The target is a glutaredoxin family protein from Burkholderiaceae.

Target sequence: MKRASGAPFVLYGRAWCHLCEDMRAELEPIAARHGLGVEWIDIDEDPLLEARYNERVPVLMLDGVELCQYRLDVRAVNAALDAREPRGR

Starting binder: SEEELKRELEEILEELLERARELAEEVGDEELEELARELEEAIENEDFERALEVIKEINDKLYGLVSDEVDRKFQIRAAEYRRLLRRYRRAAAR

Co-folded model of the target and the binder:
Amino acid sequence: MKRASGAPFVLYGRAWCHLCEDMRAELEPIAARHGLGVEWIDIDEDPLLEARYNERVPVLMLDGVELCQYRLDVRAVNAALDAREPRGR
Amino acid sequence: SEEELKRELEEILEELLERARELAEEVGDEELEELARELEEAIENEDFERALEVIKEINDKLYGLVSDEVDRKFQIRAAEYRRLLRRYRRAAAR
């Protein structure tokens, strides 16, 4: 099965957010090794996203499922990546 | 309205200024004290664009100087200022 186009990782963050930059930097090499994209979304550009995520950024999603917030949880990311395999490991 | 947005901008700026002053005194940092003075001047001049520049400098200065919680709370209030300033800019352009 072909993956949907676009970035399966979604990182909700905001401008001037040091934790957001840290999480993004740690995630990018992991995502790259698995051939997956990372979409950055600035919550302050959408009132609904701001209302939902204001005090929670950064929040990392994979395929719409929240994996962690504030700091990257490598165990959670790896577990989610393992569960994602279409043909086993 | 533009008048309401202006009052809200000024309220946020006063809160950010008070916080910057408290933090500068608490950690004893001269650069942060100077930035607080620059923010006060921008507020007195009703220069919301200059205030935005100074808030960014304060935000950058706080990284590594204060706890993550303090840093995050400042960022949240600064984001409120940025969002409100965008609305104010639209109202003022009419």

All the structures and effects described here were computed, and none was measured in an experiment.

The first variant was Q75R. The binder's Q75, on helix 4, lay against the target's W16 and C17 and hydrogen-bonded to the W16 backbone. The predicted effect on affinity was severely detrimental. No reliable binding arrangement emerged, perhaps because a long, charged side chain fitted poorly so close to the target.

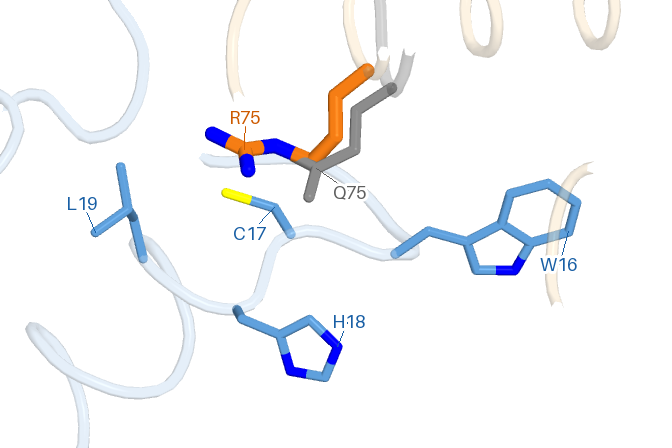
Q75R near the target's W16, C17, H18 and L19, with the old side chain gray, the new one orange and target residues blue. In every panel, a dashed line is a polar contact in that particular model; a bond that most other predictions lack is treated as absent in the text.

A79Q+R82I changed two more helix 4 positions. A79 touched the target's R14, while R82 rested on A15 and W16, hydrogen-bonded to the A15 backbone and formed a salt bridge with D44. Modelled binding showed a large loss relative to the starting design. The complex could not be placed with confidence, and either substitution could have been responsible.

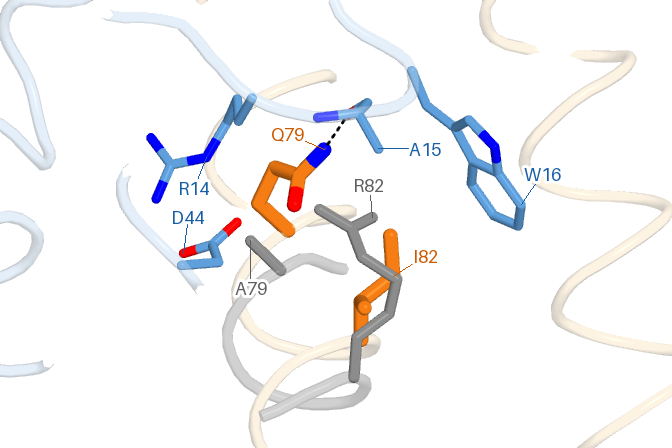
A79Q+R82I with the target's R14, A15, W16 and D44.

In D68Y+A79V, the small A79 grew a branch, and D68 on helix 4 gave up its salt bridge to the target's R71. This variant was predicted to be less able to bind. Y68 met the target's L19, while V79 only grazed R14, A15 and D44. New hydrogen bonds elsewhere apparently did not offset the lost charge pair, the added bulk, or both.

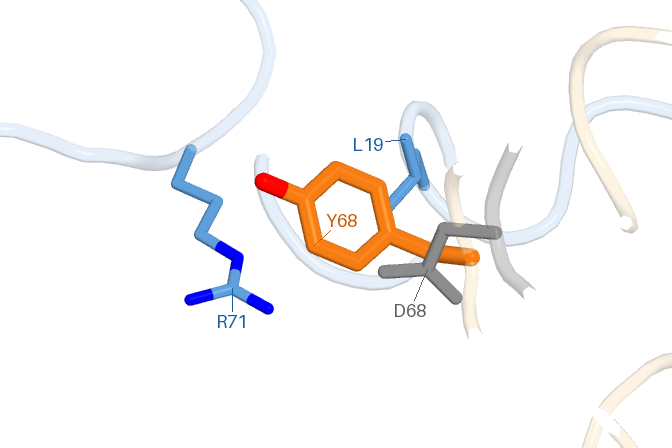
D68Y beside the target's L19 and R71.

Y63Q+R72V replaced a loop residue touching the target's H18 and a helix 4 residue lying against its Y70. Computed binding decreased. Q63 still reached H18, but V72 lost Y70 and merely brushed L19 and E55. Valine may have been too short, though it was not tested alone.

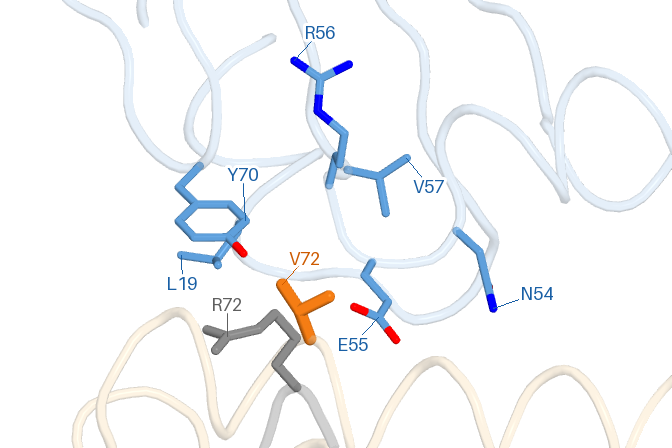
R72V among the target's L19, E55, V57 and Y70.

A79F put an aromatic ring in place of the methyl group facing the target's R14. With it, the binder was predicted to bind far less tightly. The model found no convincing fit, suggesting that there was little spare room here.

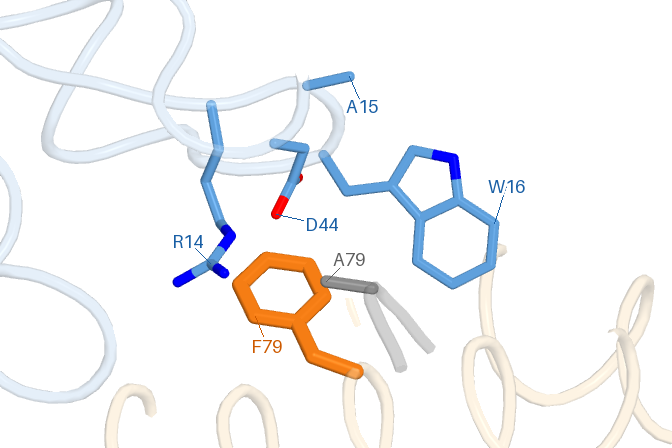
A79F facing the target's R14, A15, W16 and D44.

L52M+K56R altered two helix 3 residues that both leaned on the target's W16. The predictions left affinity about where it was. Both replacements kept that contact, plausibly because their chemistry was similar, although the binder's Q75 lost its hydrogen bond to the W16 backbone. The starting sequence remained the best design so far.

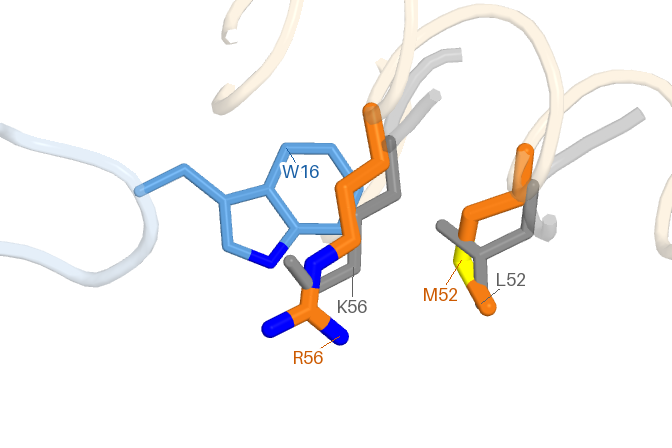
L52M+K56R around the target's W16.

E10L+Y63N paired a helix 1 position that had no steady target contact with the loop tyrosine touching the target's H18. The predicted effect on affinity was beneficial, and both substitutions were carried forward. L10 made no lasting contact either, and N63 still touched H18, so the contacts did not explain the gain or assign it to either change.

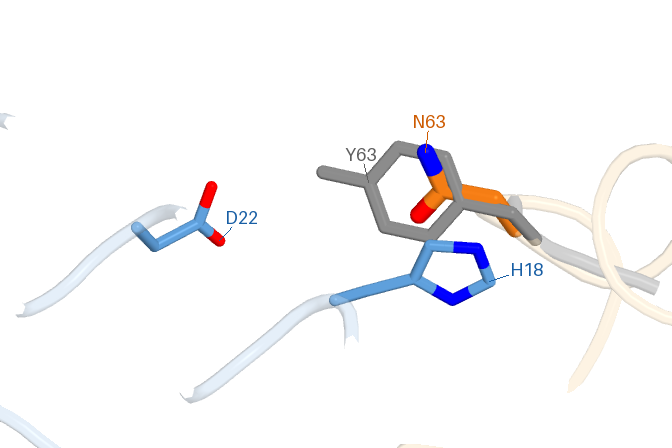
Y63N near the target's H18 and D22.

I55V+R82D shortened a helix 3 residue that had bordered the target's W16 in the starting design, and reversed the charge paired with the target's D44. Modelled binding fell far below that of the best design so far, with no dependable placement. Aspartate would be expected to repel D44, although I55V may also have contributed.

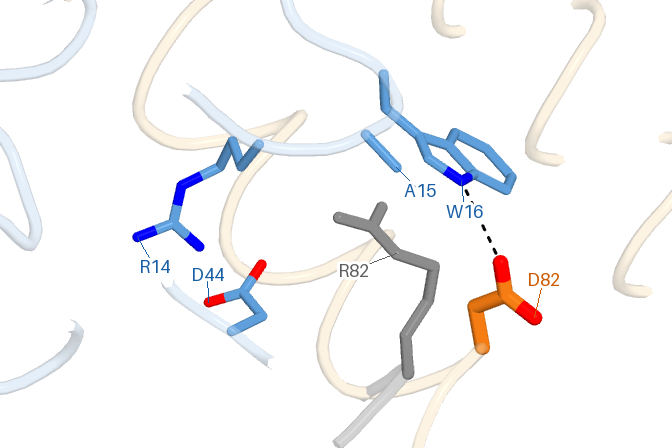
R82D with the target's R14, A15, W16 and D44.

Q75M replaced a glutamine that by now touched the target's W16 and hydrogen-bonded to both its backbone and H18. The variant was predicted to be better able to bind, and it was kept. M75 settled against the target's R14 and C17, while the binder's R72 gained contact with L19 and a hydrogen bond to the E55 backbone. A flexible, nonpolar side chain seemed to suit this spot better than glutamine or arginine, even at the cost of its own hydrogen bonds.

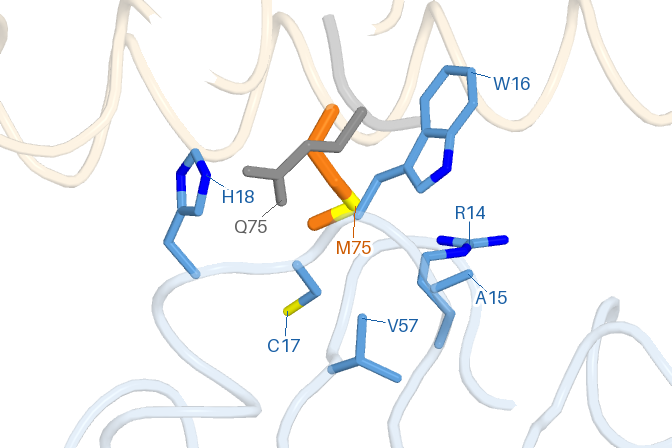
Q75M among the target's R14, A15, W16, C17, H18 and V57.

L52V+A79P changed the binder's leucine beside the target's W16 and its alanine beside R14. Computed binding decreased sharply, and no trustworthy complex was found. Proline tends to disrupt helices and may have distorted helix 4, but its effect was not separated from the valine's.

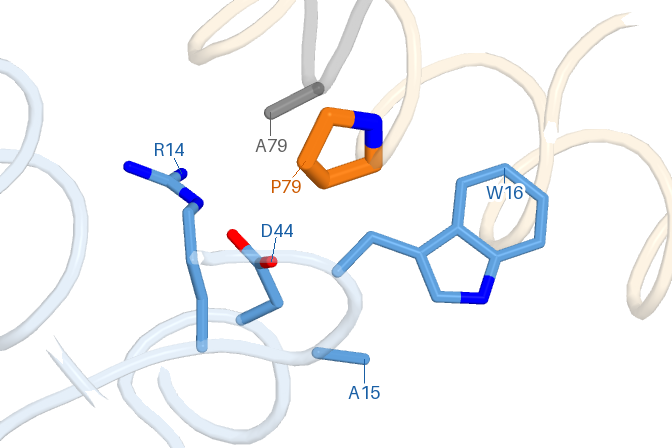
A79P next to the target's R14, A15, W16 and D44.

D71Y replaced a helix 4 aspartate that touched and hydrogen-bonded to the target's H18. With it, the binder appeared in the model to bind about as tightly, and the substitution was not kept. Y71 lay across H18 and L19 and hydrogen-bonded to the H18 backbone. Losses at the binder's D68, R72 and A78 may have cancelled that benefit.

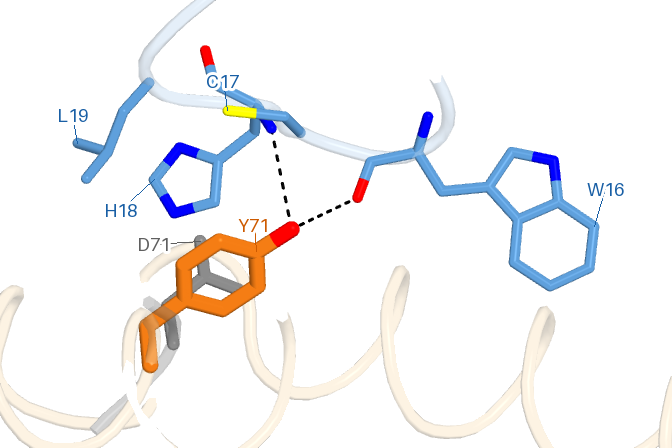
D71Y beside the target's W16, C17, H18 and L19.

A79I placed a branched hydrophobic side chain where alanine met the target's R14. Predicted affinity came out far lower. I79 touched R14 and W16, but the binder's M75 shifted from R14 to W16, R72 lost its hydrogen bond to E55, and R83 lost its salt bridge to D44. The extra bulk probably disturbed the seating of helix 4.

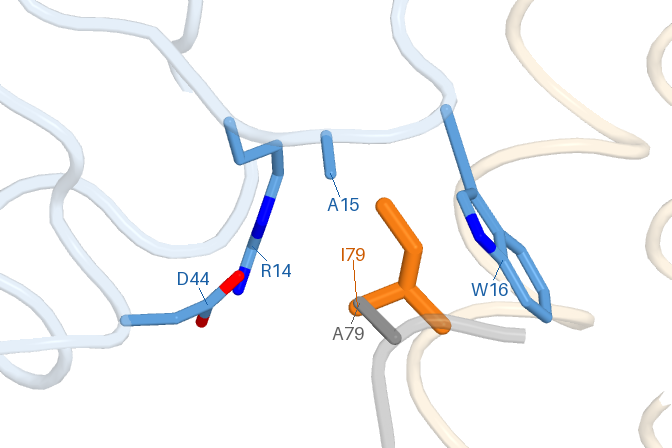
A79I against the target's R14, A15, W16 and D44.

In R72E+M75R, the original arginine had touched the target's L19 and Y70 and hydrogen-bonded to the E55 backbone, while the methionine had met R14 and C17. The predicted effect on affinity was strongly detrimental, and the binding arrangement was left unresolved. Arginine at 75 had already fared badly alone, and glutamate at 72 may have added repulsion from the target's E55.

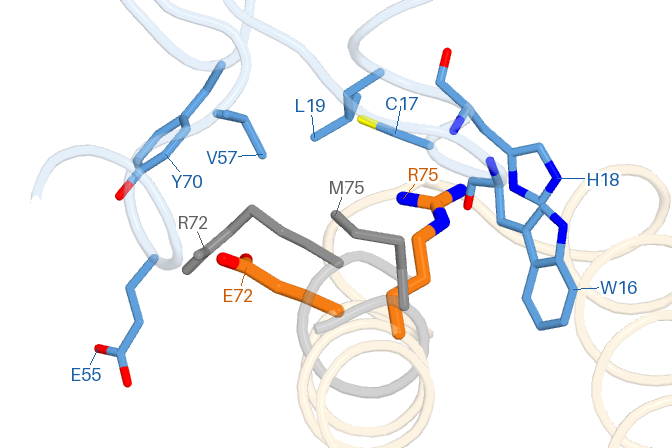
R72E+M75R laid onto the earlier design's pose, with the target's W16, C17, H18, L19, E55, V57 and Y70.

N63T+R82I changed the loop contact with the target's H18 and the arginine linked to its A15, W16 and D44. Modelled binding showed a heavy loss against the best design so far, without a credible docked structure. Isoleucine could supply neither the salt bridge nor the side-chain hydrogen bond, a likely cause, though threonine's part was unknown.

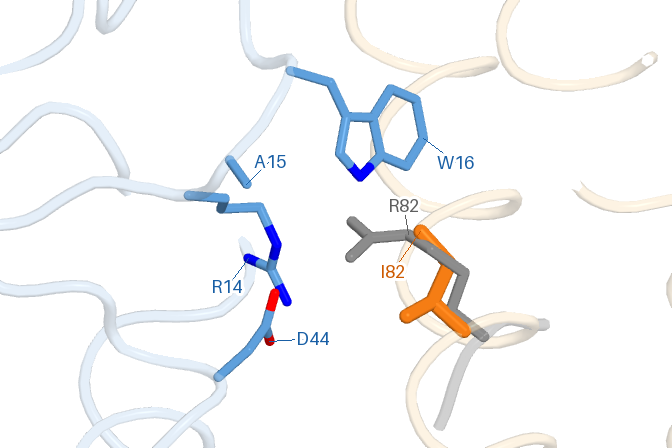
R82I with the target's R14, A15, W16 and D44.

L52T put a smaller, more polar residue where the binder's leucine touched the target's W16. This variant was expected to be about as able to bind, and it was not carried forward. T52 preserved the contact, suggesting that the position did not need a large hydrophobic group.

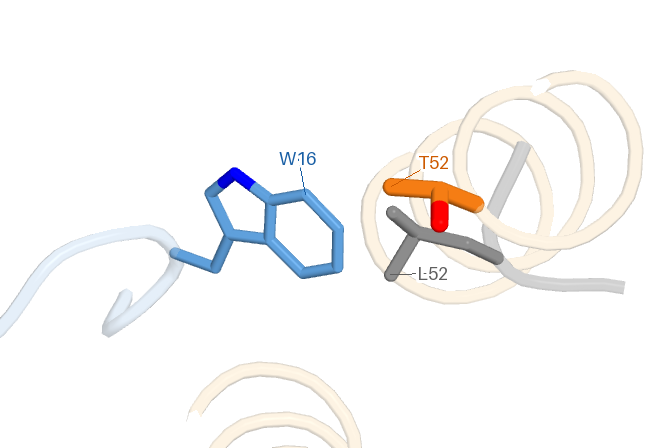
L52T beside the target's W16.

N63Y+D71Y restored the loop's original tyrosine and revisited the one on helix 4. Both outgoing residues touched the target's H18, and D71 also hydrogen-bonded to it. Computed binding increased, and both substitutions were kept. The two rings lay against H18 and L19. Y63 also hydrogen-bonded to the target's D22 and R71, Y71 did so to the W16 and H18 backbones, and the binder's D60 gained a hydrogen bond to H18. Since D71Y alone had made little difference, the gain probably came from Y63 in this setting or from the pair together.

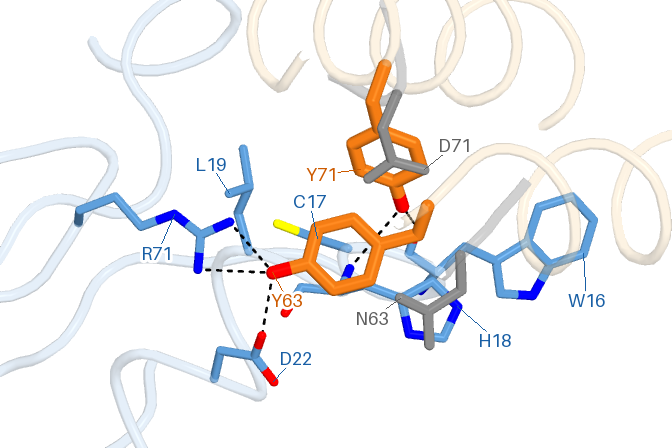
N63Y+D71Y with the target's W16, C17, H18, L19, D22 and R71.

That variant was the best overall. It differed from the start by E10L+D71Y+Q75M and was predicted to bind far better, with a confidently modelled interface.

Final binder: SEEELKRELLEILEELLERARELAEEVGDEELEELARELEEAIENEDFERALEVIKEINDKLYGLVSDEVYRKFMIRAAEYRRLLRRYRRAAAR

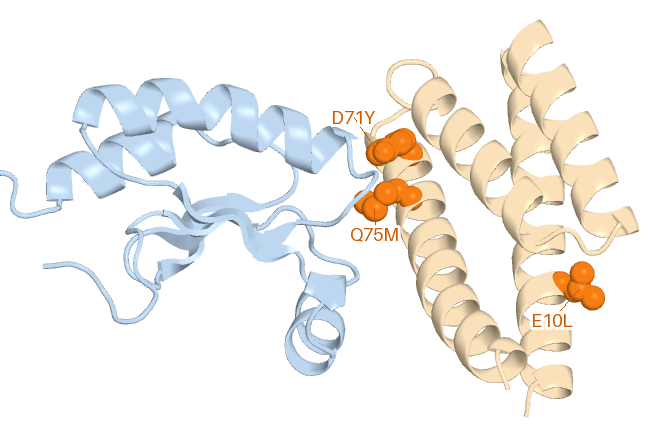
The whole final complex, with the target pale blue, the binder pale orange and side chains that differ from the start as orange spheres.

The predictions favored a binder that wrapped the target's stretch from R14 to L19. On helix 3, positions 52 and 56 flanked the target's W16 and tolerated some variation, while N59 and D60 supplied hydrogen bonds. Tyrosines at binder positions 63 and 71 together covered H18 and L19. Position 75 did best with nonpolar methionine and poorly with arginine. Position 79 favored tiny alanine, as every variant that replaced it lost predicted affinity.

Around this core, the models favored complementary charges: the binder's D68 opposite the target's R71, its R82 and R83 opposite D44 and E50, and its long R72 reaching L19 and Y70. Variants replacing D68, R72 or R82 all fared worse, though each carried a second substitution. The clearest things to avoid were bulk at position 79 and arginine at 75, with the loss of arginine at 82 a likely third.